Engineer: The target is a DUF3310 domain-containing protein: MTEKVSFKFSEDKILKELYDYISATYKGHYSTNQFQSTEFIIDCGHGEGFMLGNIIKYAQRYGKKNGLNRSDLLKVAHYAIMALHINQMQNENGEIDDANK

The starting nanobody is: QVQLVESGGGMVQPGGSLRLSCAASGFTFSDSIMAWVRRAPGKGPEWVSTIDEDPSDIYYADSVKGRFTISRDNAKNTLYLQMNSLKPEDTALYYCARIYDDDNSPGITTRIYWGQGTQVTVSS

Backbone model:
Amino acid sequence: MTEKVSFKFSEDKILKELYDYISATYKGHYSTNQFQSTEFIIDCGHGEGFMLGNIIKYAQRYGKKNGLNRSDLLKVAHYAIMALHINQMQNENGEIDDANK
Amino acid sequence: QVQLVESGGGMVQPGGSLRLSCAASGFTFSDSIMAWVRRAPGKGPEWVSTIDEDPSDIYYADSVKGRFTISRDNAKNTLYLQMNSLKPEDTALYYCARIYDDDNSPGITTRIYWGQGTQVTVSS
């Protein structure tokens, strides 16, 4: 039996909140247009810079434009997940250290 | 409804010039970032040039820098691309694009709206 992790900083609850936040963005017509735009930016080779630029944008905005707005932090986290996705795509081509060329 | 209608494409000899236009409607043109994107036969899309709401903020791809000039006329809701010293590799379908970040909505909120494209052919 695997013991449940006792999260000190509500990581499990915040991860659930983030999951629900992201999941909600996949609904409706706006979701379809949003994904096509993002896929295009990635296909043009600007994916990493786009994601990192938006992390900076929304982190800088937190506590300014809309005050201490939780949604700005959720945007930062969402773009960070997308940056991890871009990193994963760059590594899928067989950079397997175990096999050492 | 966002509408973007490109015009001004055609056939031209190498070294020639063309001016592309994009008539925009259905949004506040002066508040939007605008761009030209092209797709050559058998190739992926290439981001050609971008102009911000403040028209002093302009980007050009290295392949067109010094030859192409993006501009906008906010009074006429029109985007332009002046293309000089055209080369066969500039042959492509050229799209007008509106880049909009719905920054108060949740999620990844950049929206790109496209026109139908206008064909530019530089004959060899």

Where do they meet?

Analyst: On a mostly helical surface. The binder's framework residues Val37, Pro45, Trp47 and Trp114 gather around target Phe40. In CDR3, Asp101 and Asp103 form salt bridges to target Lys57, Arg61 and Lys65, while Ile108 lies against target Gln34, His78, Tyr79 and Met82. Numbering is sequential along each chain, not by an antibody scheme. All structures and changes in binding here are computed, not measured.

Engineer: What does G107Y do in CDR3?

Analyst: It ranks better and becomes the incumbent. Glycine's backbone hydrogen bonds to target Tyr21 and Lys75 give way to a ring resting on target Tyr21, Ala24 and Thr25. Binder Trp47 also gains a backbone bond to target Cys44. The added packing plausibly outweighs the losses, which include binder Asp101's salt bridge.

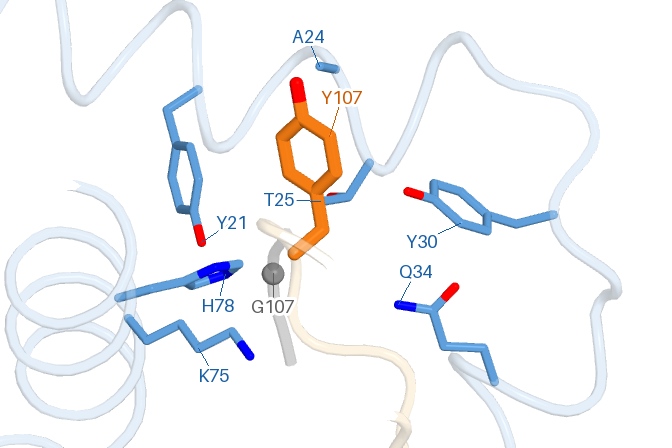
G107Y, with the old residue in gray, the new in orange, and target residues including Tyr21, Ala24 and Thr25 in blue. Dashes in these pictures mark polar contacts in a single prediction; the text follows the consensus of the predictions, so the two can differ.

Engineer: And S105T, in the same loop?

Analyst: That is a predicted loss. Threonine keeps serine's backbone bond to target Lys75. Elsewhere, binder Asp101 regains its salt bridge, while contacts with target Cys44 and Phe50 disappear. These mixed changes give no clear cause.

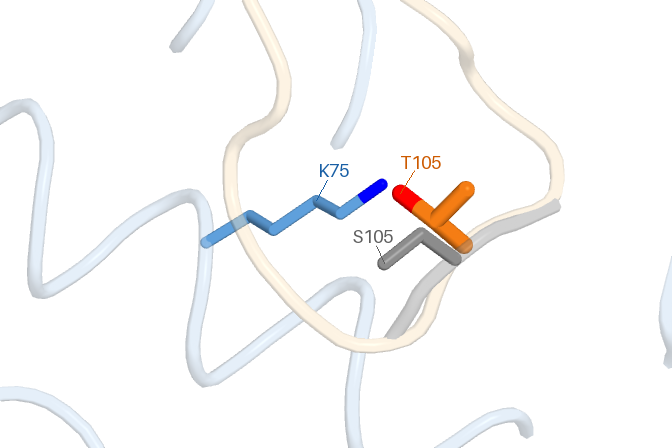
S105T beside target Lys75.

Engineer: How does R111L fare, further along CDR3?

Analyst: It ranks worse. Both arginine and leucine only graze the target near Ser37. Binder Trp47 loses its bond to target Cys44, but other contacts form, so the reason is uncertain.

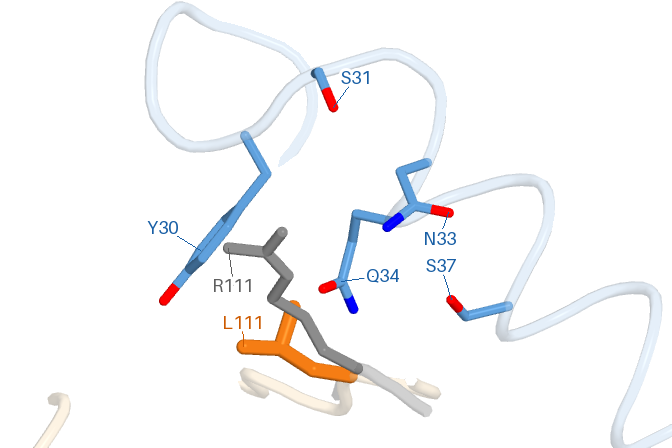
R111L near target Asn33, Gln34 and Ser37.

Engineer: What about Y107S?

Analyst: The predicted loss is large, and the binder can no longer be placed reliably. Serine is probably too small to replace the ring against target Tyr21, Ala24 and Thr25. Size cannot be the whole explanation, though, because glycine supports a defined interface.

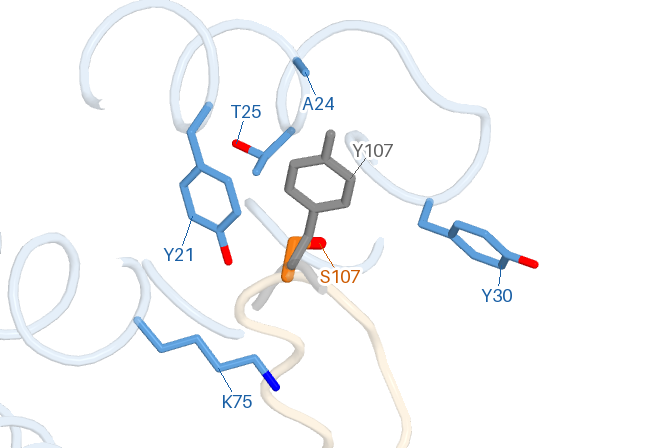
Y107S facing target Tyr21, Ala24 and Thr25.

Engineer: Suppose CDR3 takes I108F and T109Y together.

Analyst: That design ranks far worse, with no dependable binding geometry. In the incumbent, Ile108 sits against target His78 and Tyr79, and Thr109 skims target Gln34. Two aromatic rings may overcrowd this stretch, but neither edit can be blamed alone.

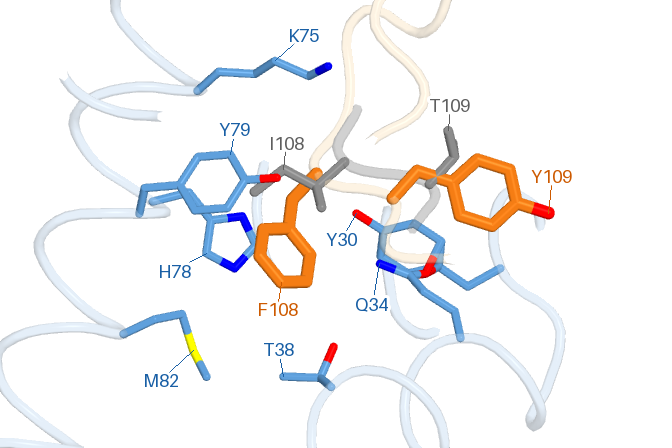
I108F and T109Y among target Gln34, His78 and Tyr79.

Engineer: What happens with D101W?

Analyst: It ranks far worse, and the complex is uncertain. Binder Asp101 hydrogen-bonds to target Tyr58, close to target Lys57. A bulky, uncharged indole probably fits poorly where a small carboxylate has polar partners.

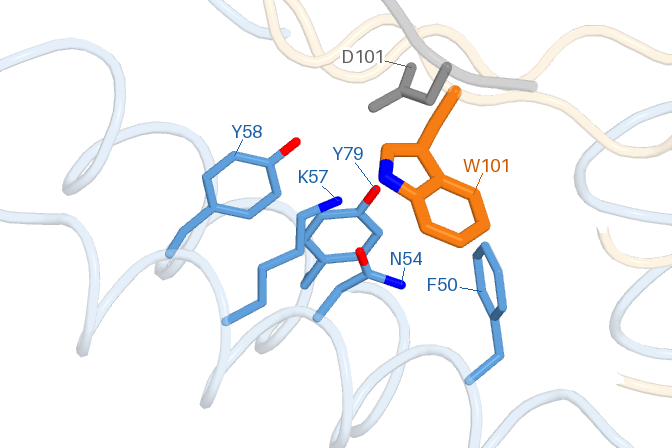
D101W near target Lys57 and Tyr58.

Engineer: And P106Y with Y107I?

Analyst: The pair brings a predicted loss. Binder Tyr106 keeps proline's backbone bond to target Tyr21 and adds packing on that residue and target Ser71. Binder Ile107 touches the same residues as the tyrosine it replaces. Contacts with target Cys44 and Phe50 are lost, so the loop may sit differently, though the edits' effects cannot be separated.

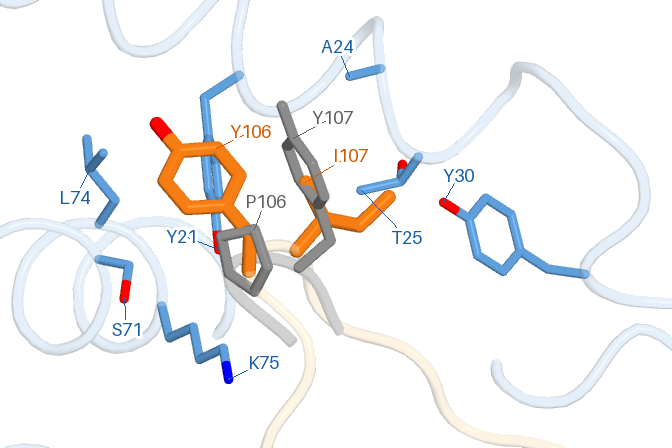
P106Y and Y107I with target Tyr21, Ala24, Thr25 and Ser71.

Engineer: What about S56R in CDR2, together with R111T?

Analyst: The ranking is essentially unchanged, and the incumbent stays. Binder position 56 makes no lasting contact either way, and Thr111, like arginine, only brushes target Asn33 and Ser37. Both seem peripheral.

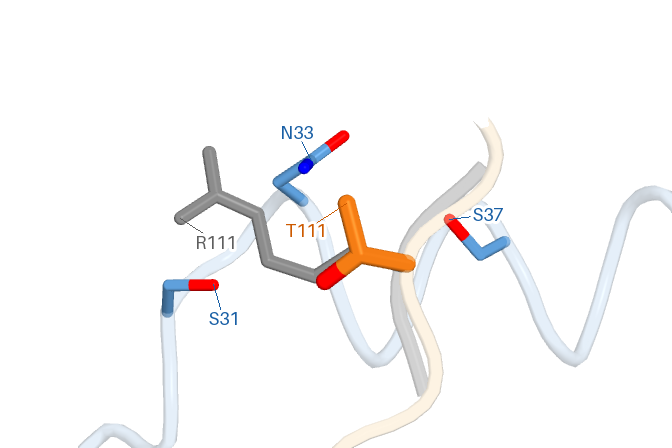
R111T near target Ser31, Asn33 and Ser37.

Engineer: How about Y59G in CDR2 with I112P in CDR3?

Analyst: A large predicted loss follows, with no trustworthy placement. Binder Tyr59 has no consistent target partner, but Ile112 lies against target Ser37, Phe40 and Ile41, and its backbone hydrogen-bonds to that serine. Proline lacks an amide hydrogen and may distort this segment, while glycine could loosen CDR2. Either edit could be responsible.

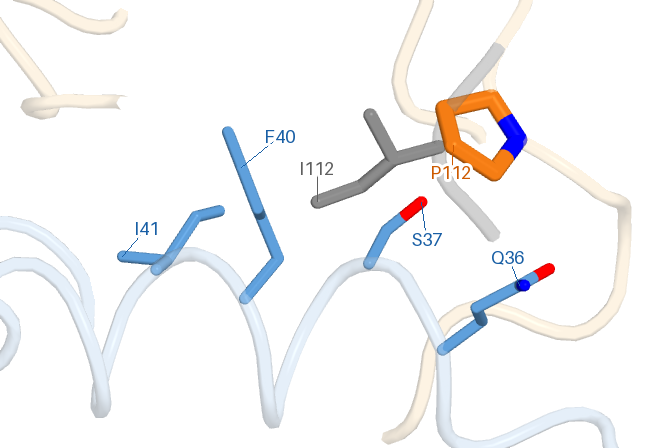
I112P beside target Ser37, Phe40 and Ile41.

Engineer: What do N104D and S105N do together?

Analyst: They rank worse, and leave the binder's position in doubt. The incumbent's Asn104 hardly reaches target Lys65, and its Ser105 bonds to target Lys75 through the backbone. Those contacts do not explain the result.

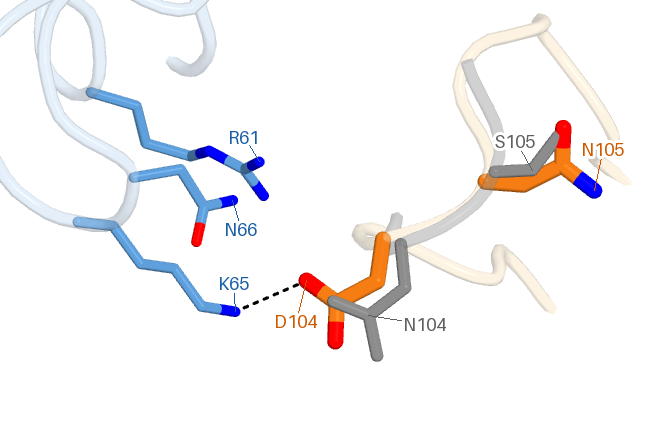
N104D and S105N near target Arg61, Lys65 and Asn66.

Engineer: And D52F in CDR2, together with R111T?

Analyst: This is a large predicted gain, and both edits enter the incumbent. Binder Asp52 has no stable partner, whereas phenylalanine lies on target Gly53 and Asn54. Glycine leaves a helix surface open, which can suit a flat ring. Binder Thr50, Glu53 and Tyr59 also gain packing on target His46, Lys57 and Gly49, respectively. Since R111T remains peripheral and changes little alongside S56R, D52F is the likelier cause, although it never appears alone.

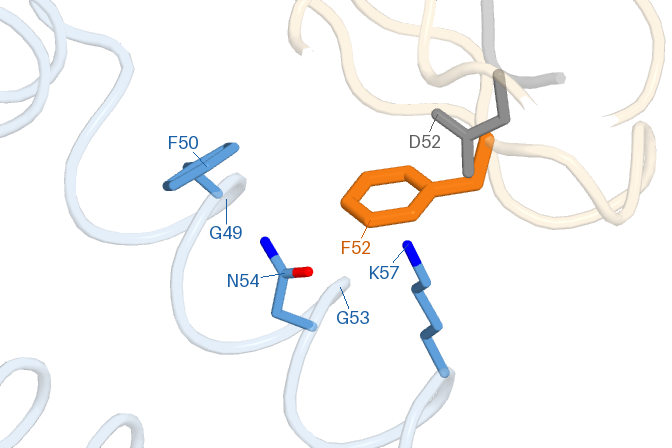
D52F facing target Gly53, Asn54 and Lys57.

Engineer: Back in CDR3, what about T109S with T110P?

Analyst: That design ranks worse. Binder Ser109 now rests on target Gln34, and binder Pro110 on target Phe50, but Thr110's packing and backbone bond to target Ser37 are gone. The new contacts may not repay that loss, though neither edit is isolated.

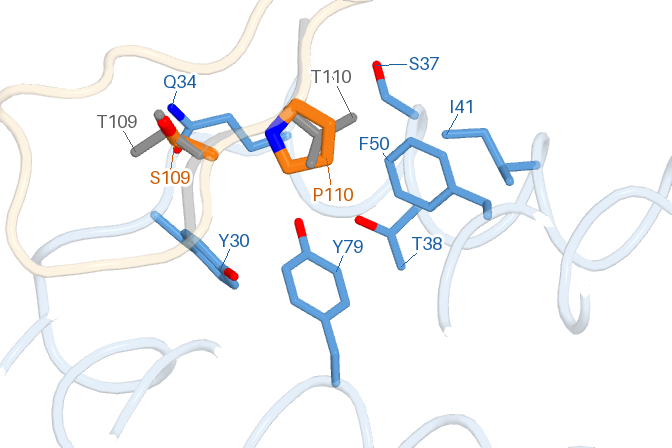
T109S and T110P among target Gln34, Ser37 and Phe50.

Engineer: And D102Q?

Analyst: It ranks about level and is not carried forward. Either side chain only skims target Lys75. Binder Asp103 loses contacts with target Lys57, Tyr58 and Arg61, while binder Thr111 gains a hydrogen bond to target Asn33. Why these changes balance is unclear.

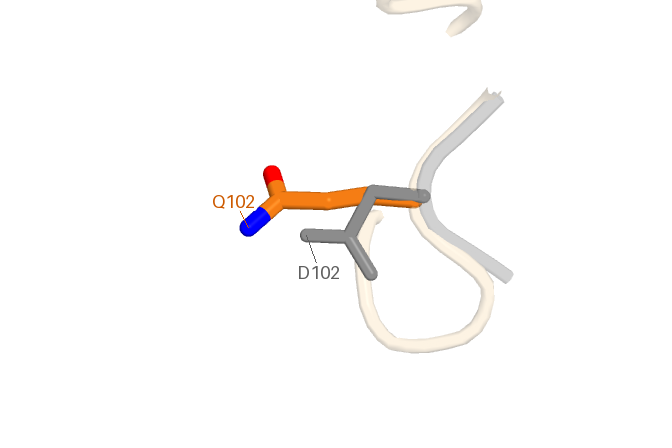
D102Q, with no target residue close enough to be drawn.

Engineer: How does I112V fare?

Analyst: The prediction is a loss. Valine still meets target Ser37 and Ile41 but, one carbon shorter, misses target Phe40. Binder Thr110 also loses its backbone bond to target Ser37. Isoleucine's reach may help seat this end of CDR3.

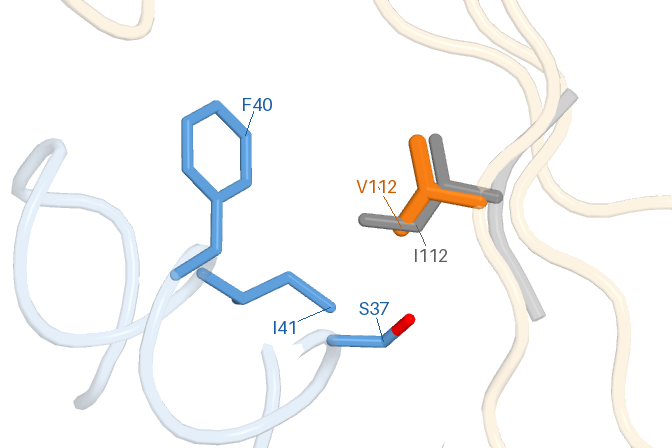
I112V beside target Ser37, Phe40 and Ile41.

Engineer: Suppose E53P in CDR2 accompanies T110P.

Analyst: Together they rank far worse. Binder Glu53's packing and salt bridge with target Lys57 vanish, and Pro110 makes only glancing contacts in place of threonine's bond to target Ser37. Binder Asp103 loses contacts too. Disturbing both loops at once may explain the size of the drop.

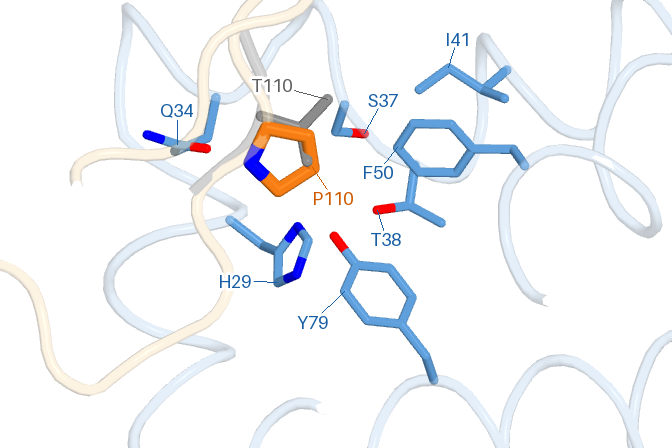
T110P among target Gln34, Ser37, Ile41 and Phe50.

Engineer: What about D57I in CDR2 with S105R?

Analyst: The pair ranks better and joins the incumbent. Binder Asp57 only brushes target Gly53 and Ile56, whereas isoleucine settles against the latter, a hydrophobic match. Binder Arg105 keeps the backbone bond to target Lys75. Binder Tyr59 gains a bond to the backbone of target Gly53, and binder Asp101 replaces Asp103 as a salt-bridge partner of target Lys57. The new packing is a plausible cause, but either edit may contribute.

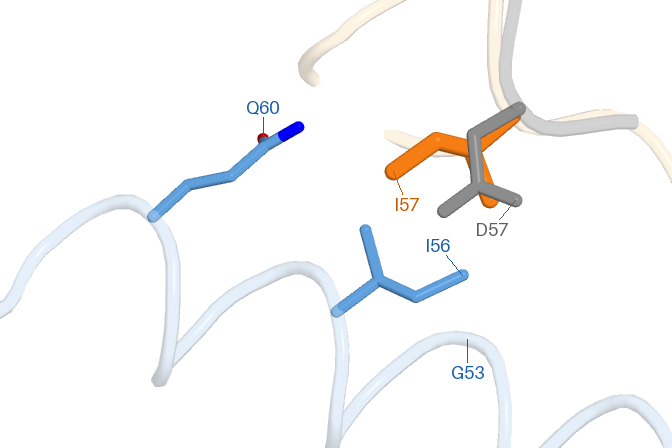
D57I near target Gly53, Ile56 and Gln60.

Engineer: Which design ranks best overall?

Analyst: The one carrying D52F, D57I, S105R, G107Y and R111T. It ranks far better than the start, and its interface is predicted with confidence. Its sequence is: QVQLVESGGGMVQPGGSLRLSCAASGFTFSDSIMAWVRRAPGKGPEWVSTIFEDPSIIYYADSVKGRFTISRDNAKNTLYLQMNSLKPEDTALYYCARIYDDDNRPYITTTIYWGQGTQVTVSS

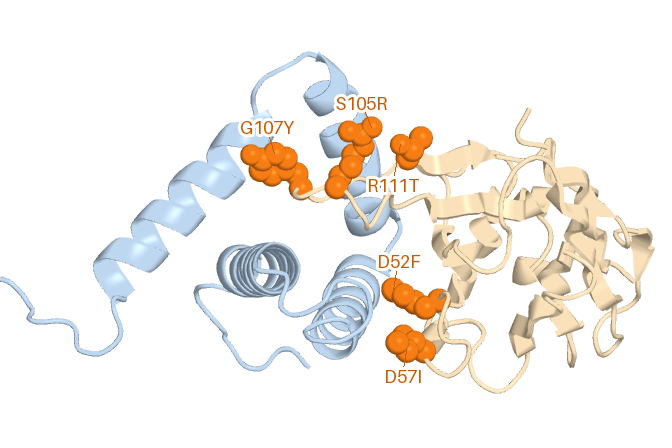
The final complex, with the target pale blue, the binder pale orange, and side chains that differ from the start as orange spheres.

Engineer: So what does this target want from a binder?

Analyst: The predictions favor nonpolar packing along its helices, with acidic partners for its basic residues. In CDR2, that means Phe52 over target Gly53, Ile57 against target Ile56, and Tyr59 by target His46 and Gly49. In CDR3, it means Tyr107 on target Tyr21, Ala24 and Thr25, Ile108 by target His78 and Tyr79, and Ile112 by target Ser37 and Ile41. Framework Pro45, Trp47 and Trp114 cover target Phe40.

Binder Glu53, Asp101 and Asp103 supply the charges for target Lys57, Arg61 and Lys65, and binder Thr110 hydrogen-bonds to target Gln34 and Ser37. Binder positions 56, 102 and 111 tolerate the polar replacements tried.

The predictions disfavor tryptophan at binder position 101, threonine at 105, serine at 107, leucine at 111 and valine at 112. They also count against paired aromatics at 108 and 109, and against prolines at 53, 110 or 112, although those appear only alongside other edits.